Mutational analysis of a nanobody designed against a DUF6924 domain-containing protein

The target is a DUF6924 domain-containing protein from Actinomycetes, and the sequence used here may cover just one domain of it. The site considered is a mixed surface of strands, helices and connecting loops, with hydrophobic residues interspersed among polar and charged ones. All structures and outcomes below come from computational prediction rather than measurement, and real binding may differ.

Target sequence: MDRLPEGSGAVVIRTDFTDERAWDQLRTYMDSYAPEGLLVDVRTVDDPRNQGMTTGQLRSLVPDRAEYPYLAVADSGTFASHLAARDRTLLVVDLDEEGPGEVFRAVASSLAEIDANLSLANTDFGDYVEGVGHDGVYRGLEGM

Starting nanobody sequence: EVQLVESGGGLVQAGGSLRLSCVASGITEGLYIMAWYRQPPGNERDWVATIRGGKLNYADSVKGRFTVSRDNAKNTLYLQMNSLEPEDTATYYCWDLERGIWGQGTLVTVSS

Here is the predicted structure of the unmutated complex.
């Protein structure tokens, strides 16, 4: 991947290319994803050159000119189980250059909430890390 | 390149015990966020347990019978399985949640 897409909204980078049908279902879900009161424009990066990239490699590819507080990744964990698109997990990666480089995993249905709160700085990235469920996955208030 | 290799699976009678290992190679910073999953024959992969730093979590179906531990000096994640039941029959996988990599799995068969 040469650059993150320009524009507002969430960016989801695909790093696992083993299940095209599951990816198409997830992308379709995210294209129609509109939580009540919020509309999230999800942009996807579907480049096979990104197969298997680690979070360190992904952080190094973020352009100096892209000001994203976080990055979402559709990785092998996203496609490991046969789940409805809304329940598949994405890896959420902290892009704060001065931060500790934390990550957490979240269900796709929570992405709009995460994007709104991290983009507006309403919630620290660390608060999400502390808020994951007991299986290591953040599901928002409804998953509590 | 980082790789995870599970071992320790096998055939065991119901009520028995088994200890699985997941050895990570090619890492220098240890194993911080790891999980065990299992895939019963003909079924989806199900969550078993997660270790995140010092916090341990278990699925209700294994709570009290399975224990996760980690030895970062050896880059190894363990799953101690006690009081095994036929429903525990599955291929067991370890998962490095941060690096997004899975092991190849180790088969556990629990006979009645």
């Amino acid at each position: 991947m040469d650059r993150l897409p320009e524009g507002s909204g969430a960016v989801v980078i695909r790093t696992d290319f083993t299940d095209e049908r599951a990816w198409d279902q997830l992308r379709t879900y995210m294209d129609s994803y509109a939580p009540e009161g919020l509309l999230v424009d999800v942009r996807t990066v579907d480049d096979p050159r990104n197969q298997g990239m680690t979070t360190g490699q992904l952080r190094s590819l973020v352009p100096d000119r892209a000001e994203y507080p976080y990055l979402a990744v559709a990785d092998s964990g996203t496609f490991a189980s046969h789940l409805a698109a809304r329940d598949r997990t994405l890896l959420v990666v902290d892009l704060d250059e001065e931060g500790p480089g934390e990550v957490f995993r979240a269900v796709a249905s929570s992405l709009a909430e995460i994007d709104a709160n991290l983009s507006l700085a309403n919630t620290d990235f660390g608060d999400y890390v502390e808020g994951v469920g007991h299986d290591g996955v953040y599901r928002g208030l409804e998953g509590m | 390149e980082v790789q995870l290799v599970e071992s320790g699976g096998g055939l065991v009678q119901a009520g028995g015990s088994l200890r699985l290992s997941c050895v990570a190679s090619g890492i220098t910073e240890g194993l911080y966020i790891m999980a065990w999953y299992r895939q019963p024959p003909g079924n989806e992969r199900d969550w078993v347990a997660t270790i995140r730093g010092g916090k341990l979590n278990y699925a209700d179906s294994v709570k009290g019978r399975f224990t996760v531990s980690r030895d970062n000096a050896k880059n190894t994640l363990y799953l101690q399985m006690n009081s095994l039941e036929p429903e525990d029959t599955a291929t067991y996988y370890c998962w490095d949640l941060e690096r997004g990599i899975w092991g190849q799995g180790t088969l556990v068969t629990v006979s009645s």

Residues are numbered sequentially along each chain, not by an antibody scheme. Every mutation is in the nanobody, and each variant is made from and compared with the parent, meaning the best design up to that point. The first parent is the starting nanobody, which cannot be placed on the target with confidence.

The CDR3 mutation E98D gives a poorer predicted binder. It keeps the negative charge while shortening the side chain by one methylene group. Neither the variant nor the parent has a reliable binding mode, so the difference cannot be traced to a contact, and Glu98 is retained.

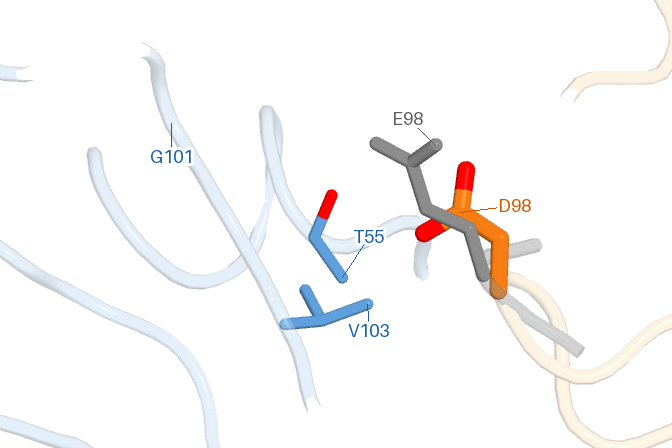
E98D near target Thr55, Gly101 and Val103, with the old side chain in gray, the new one in orange and target residues in blue. The close-ups each come from a single predicted structure, whose polar contacts are dashed; some don't hold up in repeat predictions, and the text doesn't count them.

I33Y, in CDR1, is expected to enhance affinity greatly. With Ile33 the nanobody has no settled position, whereas Tyr33 packs against target Val103, Phe104 and Gly136 and hydrogen-bonds to the backbone of Arg105 and Gly136. Tyrosine probably suits this spot because it combines a flat ring, able to lie against nonpolar groups, with a hydroxyl that can both donate and accept hydrogen bonds. Isoleucine is shorter and has no polar tip. This variant becomes the parent.

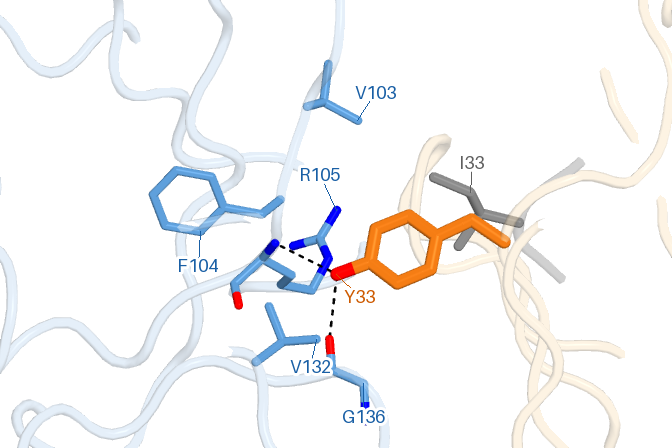
I33Y with target Val103, Phe104, Arg105, Val132 and Gly136.

With E98F, the modelled interface deteriorates severely. In the parent, Glu98 of CDR3 rests against target Val103, but with phenylalanine there the complex is no longer confidently predicted. An aromatic ring might seem a natural partner for a valine, yet its bulk or the loss of the carboxylate appears to outweigh any hydrophobic gain. The parent is unchanged.

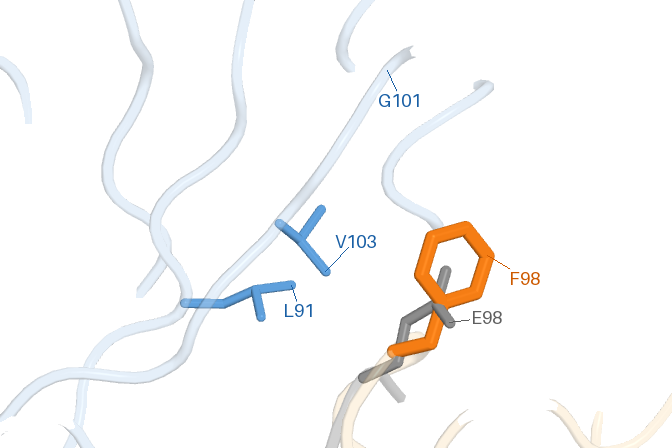
E98F with target Leu91, Gly101 and Val103.

The CDR2 variant N57T scores below the parent. Asn57 packs against target His134, while Thr57 forms a hydrogen bond to the backbone of that residue instead. Elsewhere, nanobody Tyr33 loses its packing on target Gly136. The new hydrogen bond does not seem to repay the lost packing, perhaps because the branched threonine slightly alters how the nanobody sits. Asn57 stays.

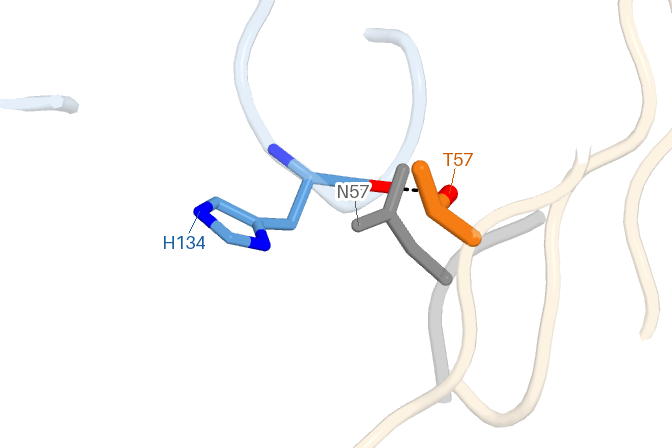
N57T beside target His134.

G100S, in CDR3, is expected to reduce affinity sharply. The backbone of Gly100 hydrogen-bonds to the backbone of target Gly77, in a helix, and the serine variant has no dependable placement. Glycine permits close approach between main chains and adopts conformations that are costly for other residues. Either property could explain why even a small side chain is poorly tolerated, and the glycine is kept.

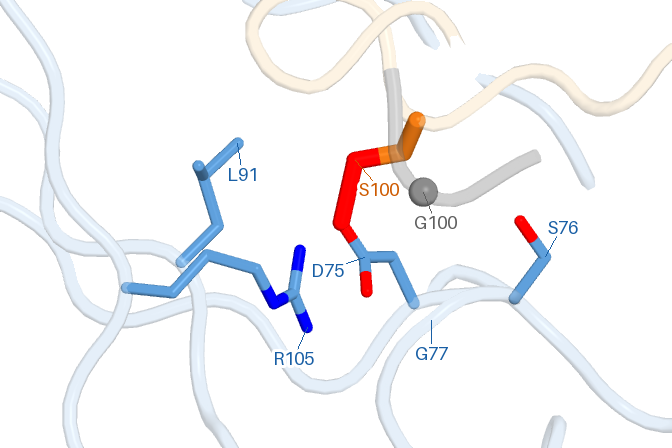
G100S with target Asp75, Ser76, Gly77, Leu91 and Arg105.

G54E, in CDR2, yields a better predicted binder. Neither Gly54 nor Glu54 touches the target consistently, so the contacts do not account for the gain. An effect on the conformation or charge of the loop is possible but unproven. The mutation is carried forward in the new parent.

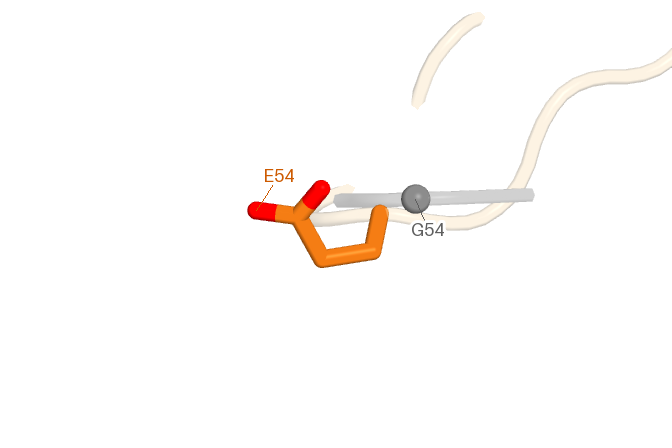
G54E, with no target residue near enough to be drawn.

The CDR1 double variant Y33N/M34A scores far below the parent. Asn33 keeps none of the tyrosine's contacts, and position 34 has no persistent contact as either methionine or alanine. The rest of the interface also rearranges. Nanobody Thr50 loses its hydrogen bond to the backbone of target Asp135, and nanobody Leu97 loses its backbone bond to target Arg105. Nanobody Arg52 trades the backbone of target Val103 for that of Val129 and packs on Val132, while Gly100 gains a backbone bond to target Ser76. Removal of the tyrosine is a plausible cause, although this variant cannot separate it from the change at position 34. Neither mutation is adopted.

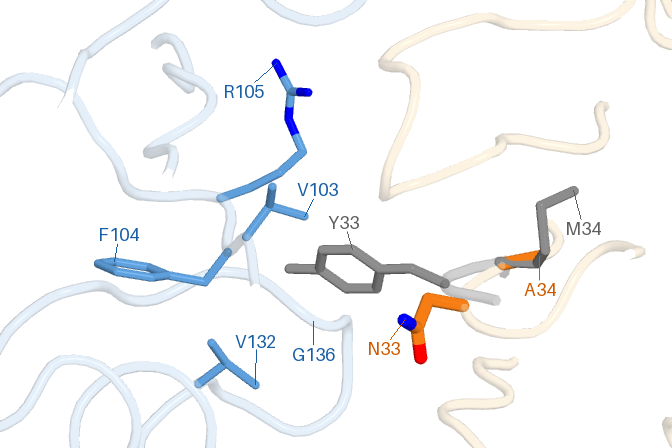
Y33N/M34A with target Val103, Phe104, Arg105, Val132 and Gly136.

E98Q makes the nanobody a much poorer predicted binder. The parent's contact between Glu98 and target Val103 gives way to an uncertain binding mode. Glutamine is almost the same size and shape as glutamate, so bulk is an unlikely explanation, and the negative charge appears to matter. No salt bridge from Glu98 to the target is seen, however, which leaves its role unexplained. The parent stands.

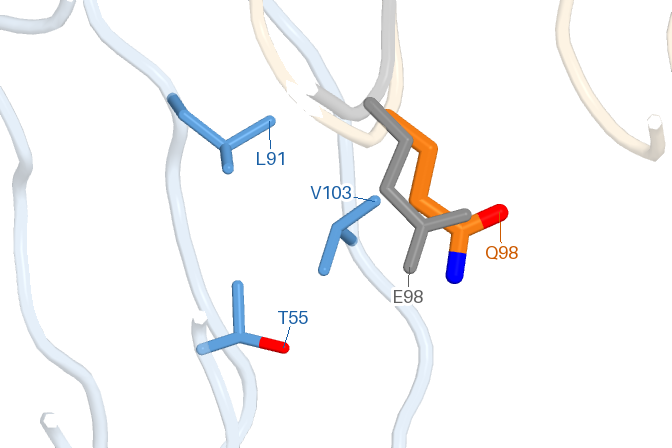
E98Q with target Thr55, Leu91 and Val103.

With L56K/I101T, the modelled interface improves. Position 56, in CDR2, makes no lasting contact as either leucine or lysine. In CDR3, Ile101 has no regular partner, whereas Thr101 grazes target Ser76, and the neighboring Gly100 gains a backbone hydrogen bond to that serine. A smaller, polar residue at 101 may let the loop settle against the helix, and both mutations replace hydrophobic side chains that contribute no stable packing on the target. Their separate effects are unknown, and the pair enters the parent together.

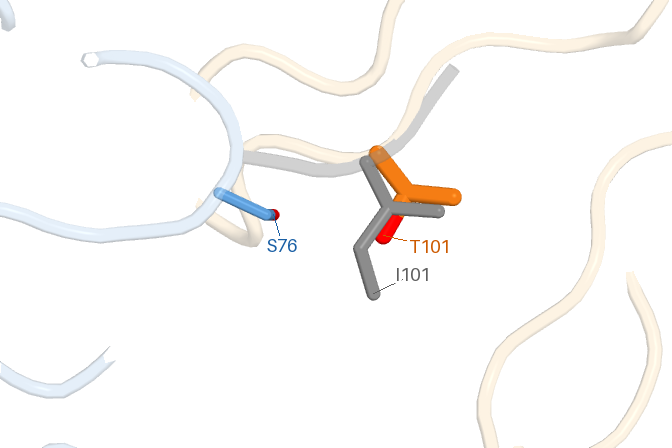
The I101T mutation beside target Ser76.

E98W is expected to reduce affinity substantially. Trp98 packs against target Val103, as Glu98 does, so the contacts alone do not explain the decline. Together with the phenylalanine and glutamine variants, the result suggests that simply covering this valine is not enough and that the acidic group contributes something more. Glu98 is retained.

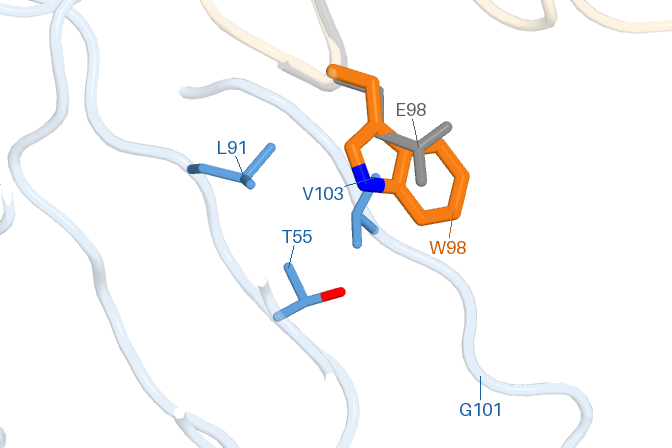
E98W with target Thr55, Leu91, Gly101 and Val103.

The variant Y33K/R99M, altered in CDR1 and CDR3, scores well below the parent and cannot be positioned reliably. It gives up both the packing and hydrogen bonds of Tyr33 and the light contacts of Arg99 with target Asp75, Ser76 and Arg105. Because the tyrosine is much more closely engaged, its replacement by a flexible, charged lysine is the likelier cause, but the two mutations are not tested apart. Both are discarded.

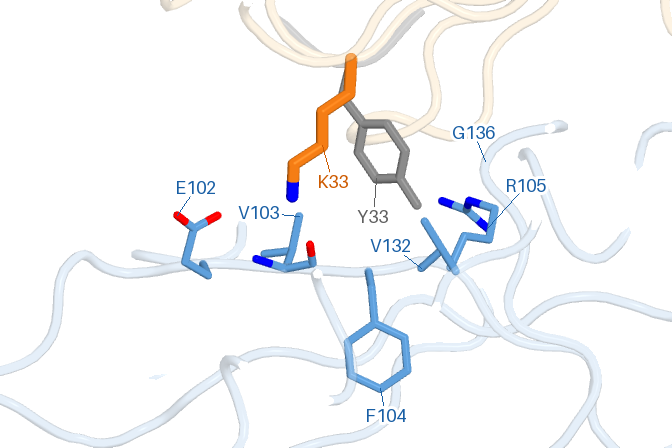
Y33K, with the variant overlaid on the parent's pose, among target Glu102, Val103, Phe104, Arg105, Val129, Val132 and Gly136.

R99Y/T101N, in CDR3, is a poorer predicted binder. In place of the glancing contacts of Arg99, Tyr99 packs on target Thr54 and makes a backbone hydrogen bond to Ser76. Asn101 brushes target Ser76 much as Thr101 does, and nanobody Lys55 gains a salt bridge with target Glu130. These apparently favorable contacts do not explain the outcome, and they show that adding interactions need not improve a design. The cost cannot be assigned to either mutation, and the parent is kept.

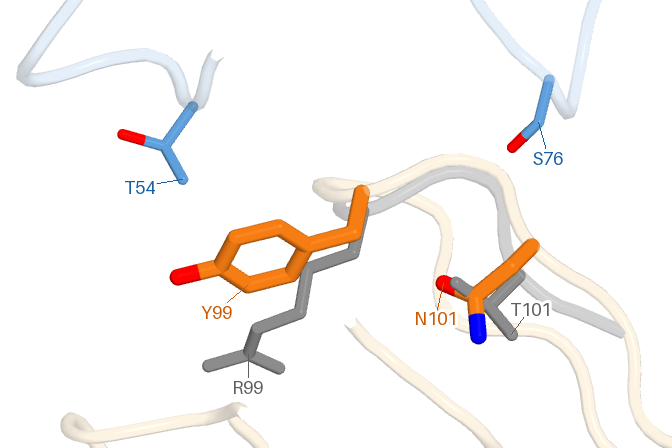
R99Y/T101N with target Thr54 and Ser76.

The conservative CDR3 mutation L97V causes the modelled interface to deteriorate markedly. Leu97 packs against target Arg105 and Gly136, and its backbone hydrogen-bonds to Arg105. With valine, no trustworthy binding mode emerges. Valine is shorter and branches next to the main chain, so it may fail to reach the same surface or may disturb the backbone geometry. Leucine remains at this position.

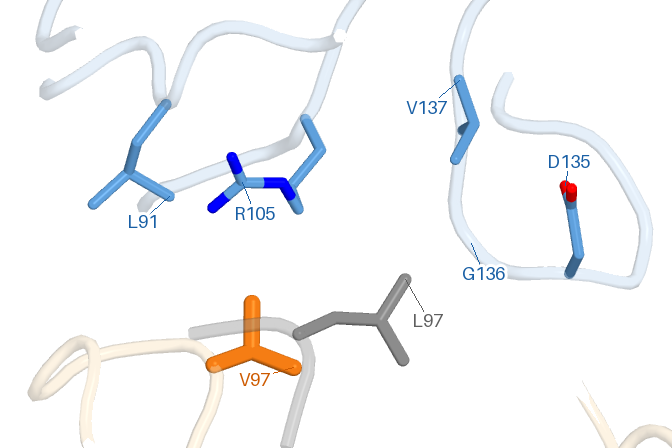
L97V with target Leu91, Arg105, Asp135, Gly136 and Val137.

Y33R is expected to weaken binding considerably. The tyrosine's contacts with target Val103, Phe104, Arg105 and Gly136 are replaced by an unresolved placement. Arginine offers length, a planar end group and hydrogen-bond donors, but it is flexible and brings a positive charge to a partly hydrophobic patch beside target Arg105. It appears unable to stand in for the ring, and Tyr33 stays.

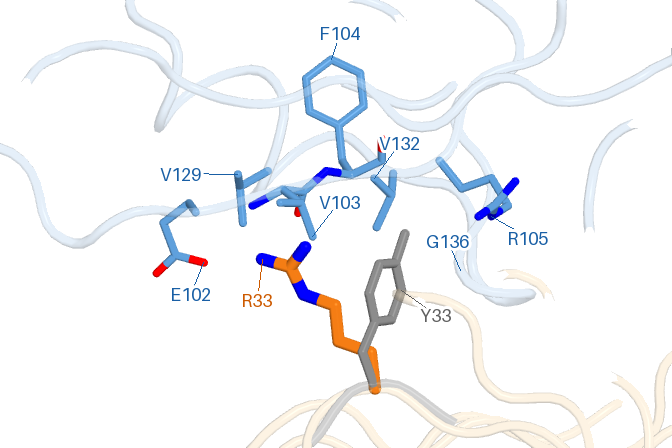
Y33R, with the variant overlaid on the parent's pose, among target Glu102, Val103, Phe104, Arg105, Val129, Val132 and Gly136.

Y33N on its own scores far below the parent, and the nanobody's position becomes uncertain. Asparagine can form hydrogen bonds, but it is probably too short to reach the target backbone groups that tyrosine engages, and it offers little surface to Val103 and Phe104. This mutation is therefore damaging without M34A, which supports the reading of the earlier double variant, although the parent has since changed. It is not carried forward.

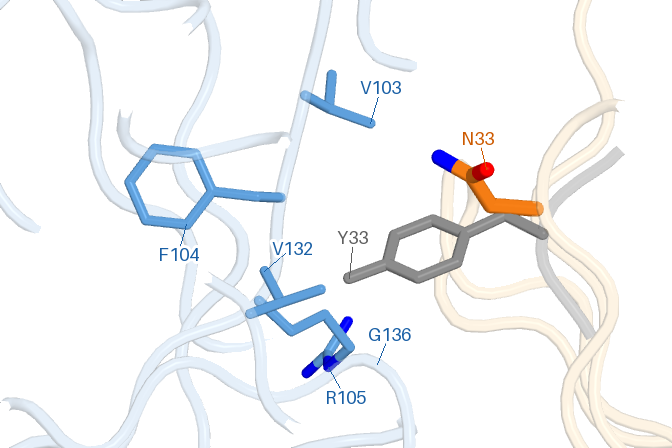
Y33N with target Val103, Phe104, Arg105, Val132 and Gly136.

R99A leaves predicted affinity essentially unchanged. Ala99 makes the same faint contacts as Arg99 with target Asp75, Ser76 and Arg105, and nanobody Glu98 gains a hydrogen bond to target Thr55. The long, charged side chain thus seems to contribute little, which further points to position 33 as the main liability in Y33K/R99M. With no clear gain, the parent keeps Arg99.

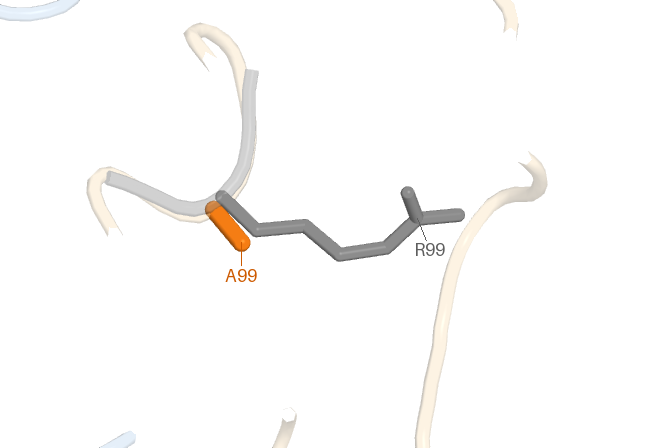
R99A, with no target residue within drawing range.

Y33Q produces a much poorer predicted binder. The packing and backbone-directed hydrogen bonds of Tyr33 are lost along with any well-defined binding mode. Glutamine reaches farther than asparagine and is uncharged, unlike lysine and arginine, so neither shortness nor positive charge alone explains the pattern at this position. What all these residues lack, as does the original isoleucine, is a rigid aromatic ring bearing a hydroxyl. The tyrosine is retained.

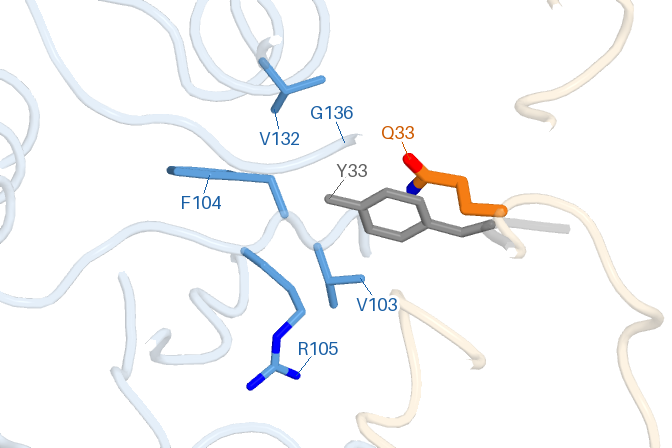
Y33Q with target Val103, Phe104, Arg105, Val132 and Gly136.

With the charge reversal E98R, the modelled interface deteriorates strongly. Arg98 preserves the packing on target Val103 and adds a hydrogen bond to Thr55, so the visible contacts give no reason for the loss. The result is consistent with a preference for negative charge at this position, though the earlier aspartate variant, tested without a reliable binding mode, hints that length also counts. The parent is unchanged.

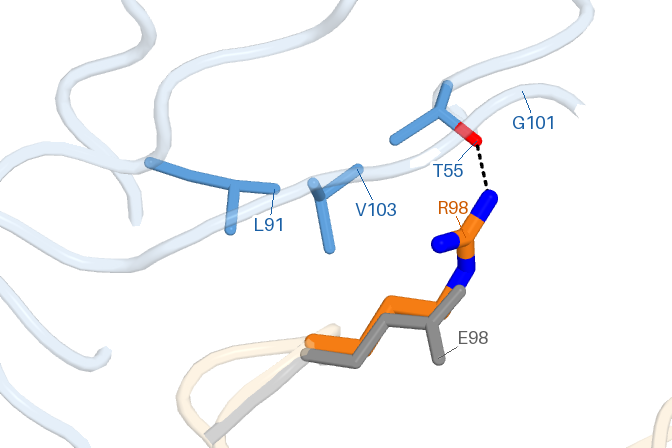
E98R with target Thr55, Leu91, Gly101 and Val103.

The best design overall is I33Y/G54E/L56K/I101T. It scores far above the starting nanobody, and its interface is predicted with confidence.

Final nanobody sequence: EVQLVESGGGLVQAGGSLRLSCVASGITEGLYYMAWYRQPPGNERDWVATIRGEKKNYADSVKGRFTVSRDNAKNTLYLQMNSLEPEDTATYYCWDLERGTWGQGTLVTVSS

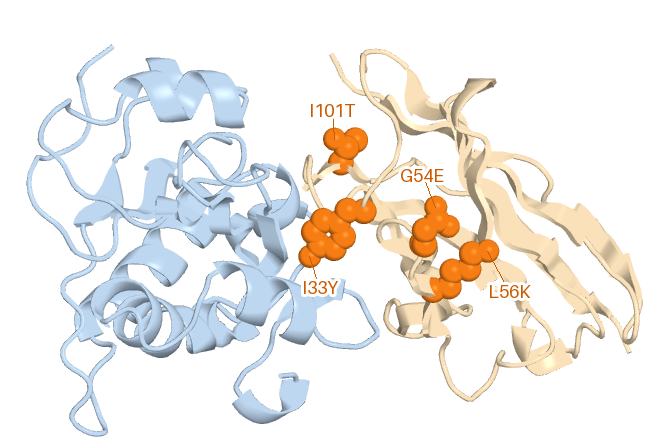
The complete final complex, with the target in pale blue, the nanobody in pale orange and side chains that differ from the start as orange spheres.

Taken together, the predictions favor a binder that packs across the target's Val103 to Arg105 strand and His134 to Val137 segment while hydrogen-bonding to their backbone. Nanobody Tyr33 bridges the two, and no other residue tried there matches its ring and hydroxyl. In CDR3, the preferred residues are leucine at 97 against target Arg105 and Gly136, glutamate at 98 beside Val103, and glycine at 100, whose backbone bonds to Ser76 and Gly77. In CDR2, asparagine is preferred to threonine at 57, against target His134.

Several nanobody residues complete the modelled interface but are not tested by mutation. Trp47 packs on target His134 and Asp135, Trp95 on Arg105 and Val137, and Trp102 on Ala80. Thr50 hydrogen-bonds to the backbone of target His134 and Asp135, and Arg52 to that of Val103.

The periphery appears more permissive. Position 99 accepts alanine, and the predictions favor Glu54 and the pair Lys56 and Thr101, none of which makes a substantial direct contact. They disfavor non-aromatic residues at 33, shortening Leu97 to valine, neutral or positive residues at 98, and adding even a serine side chain at 100.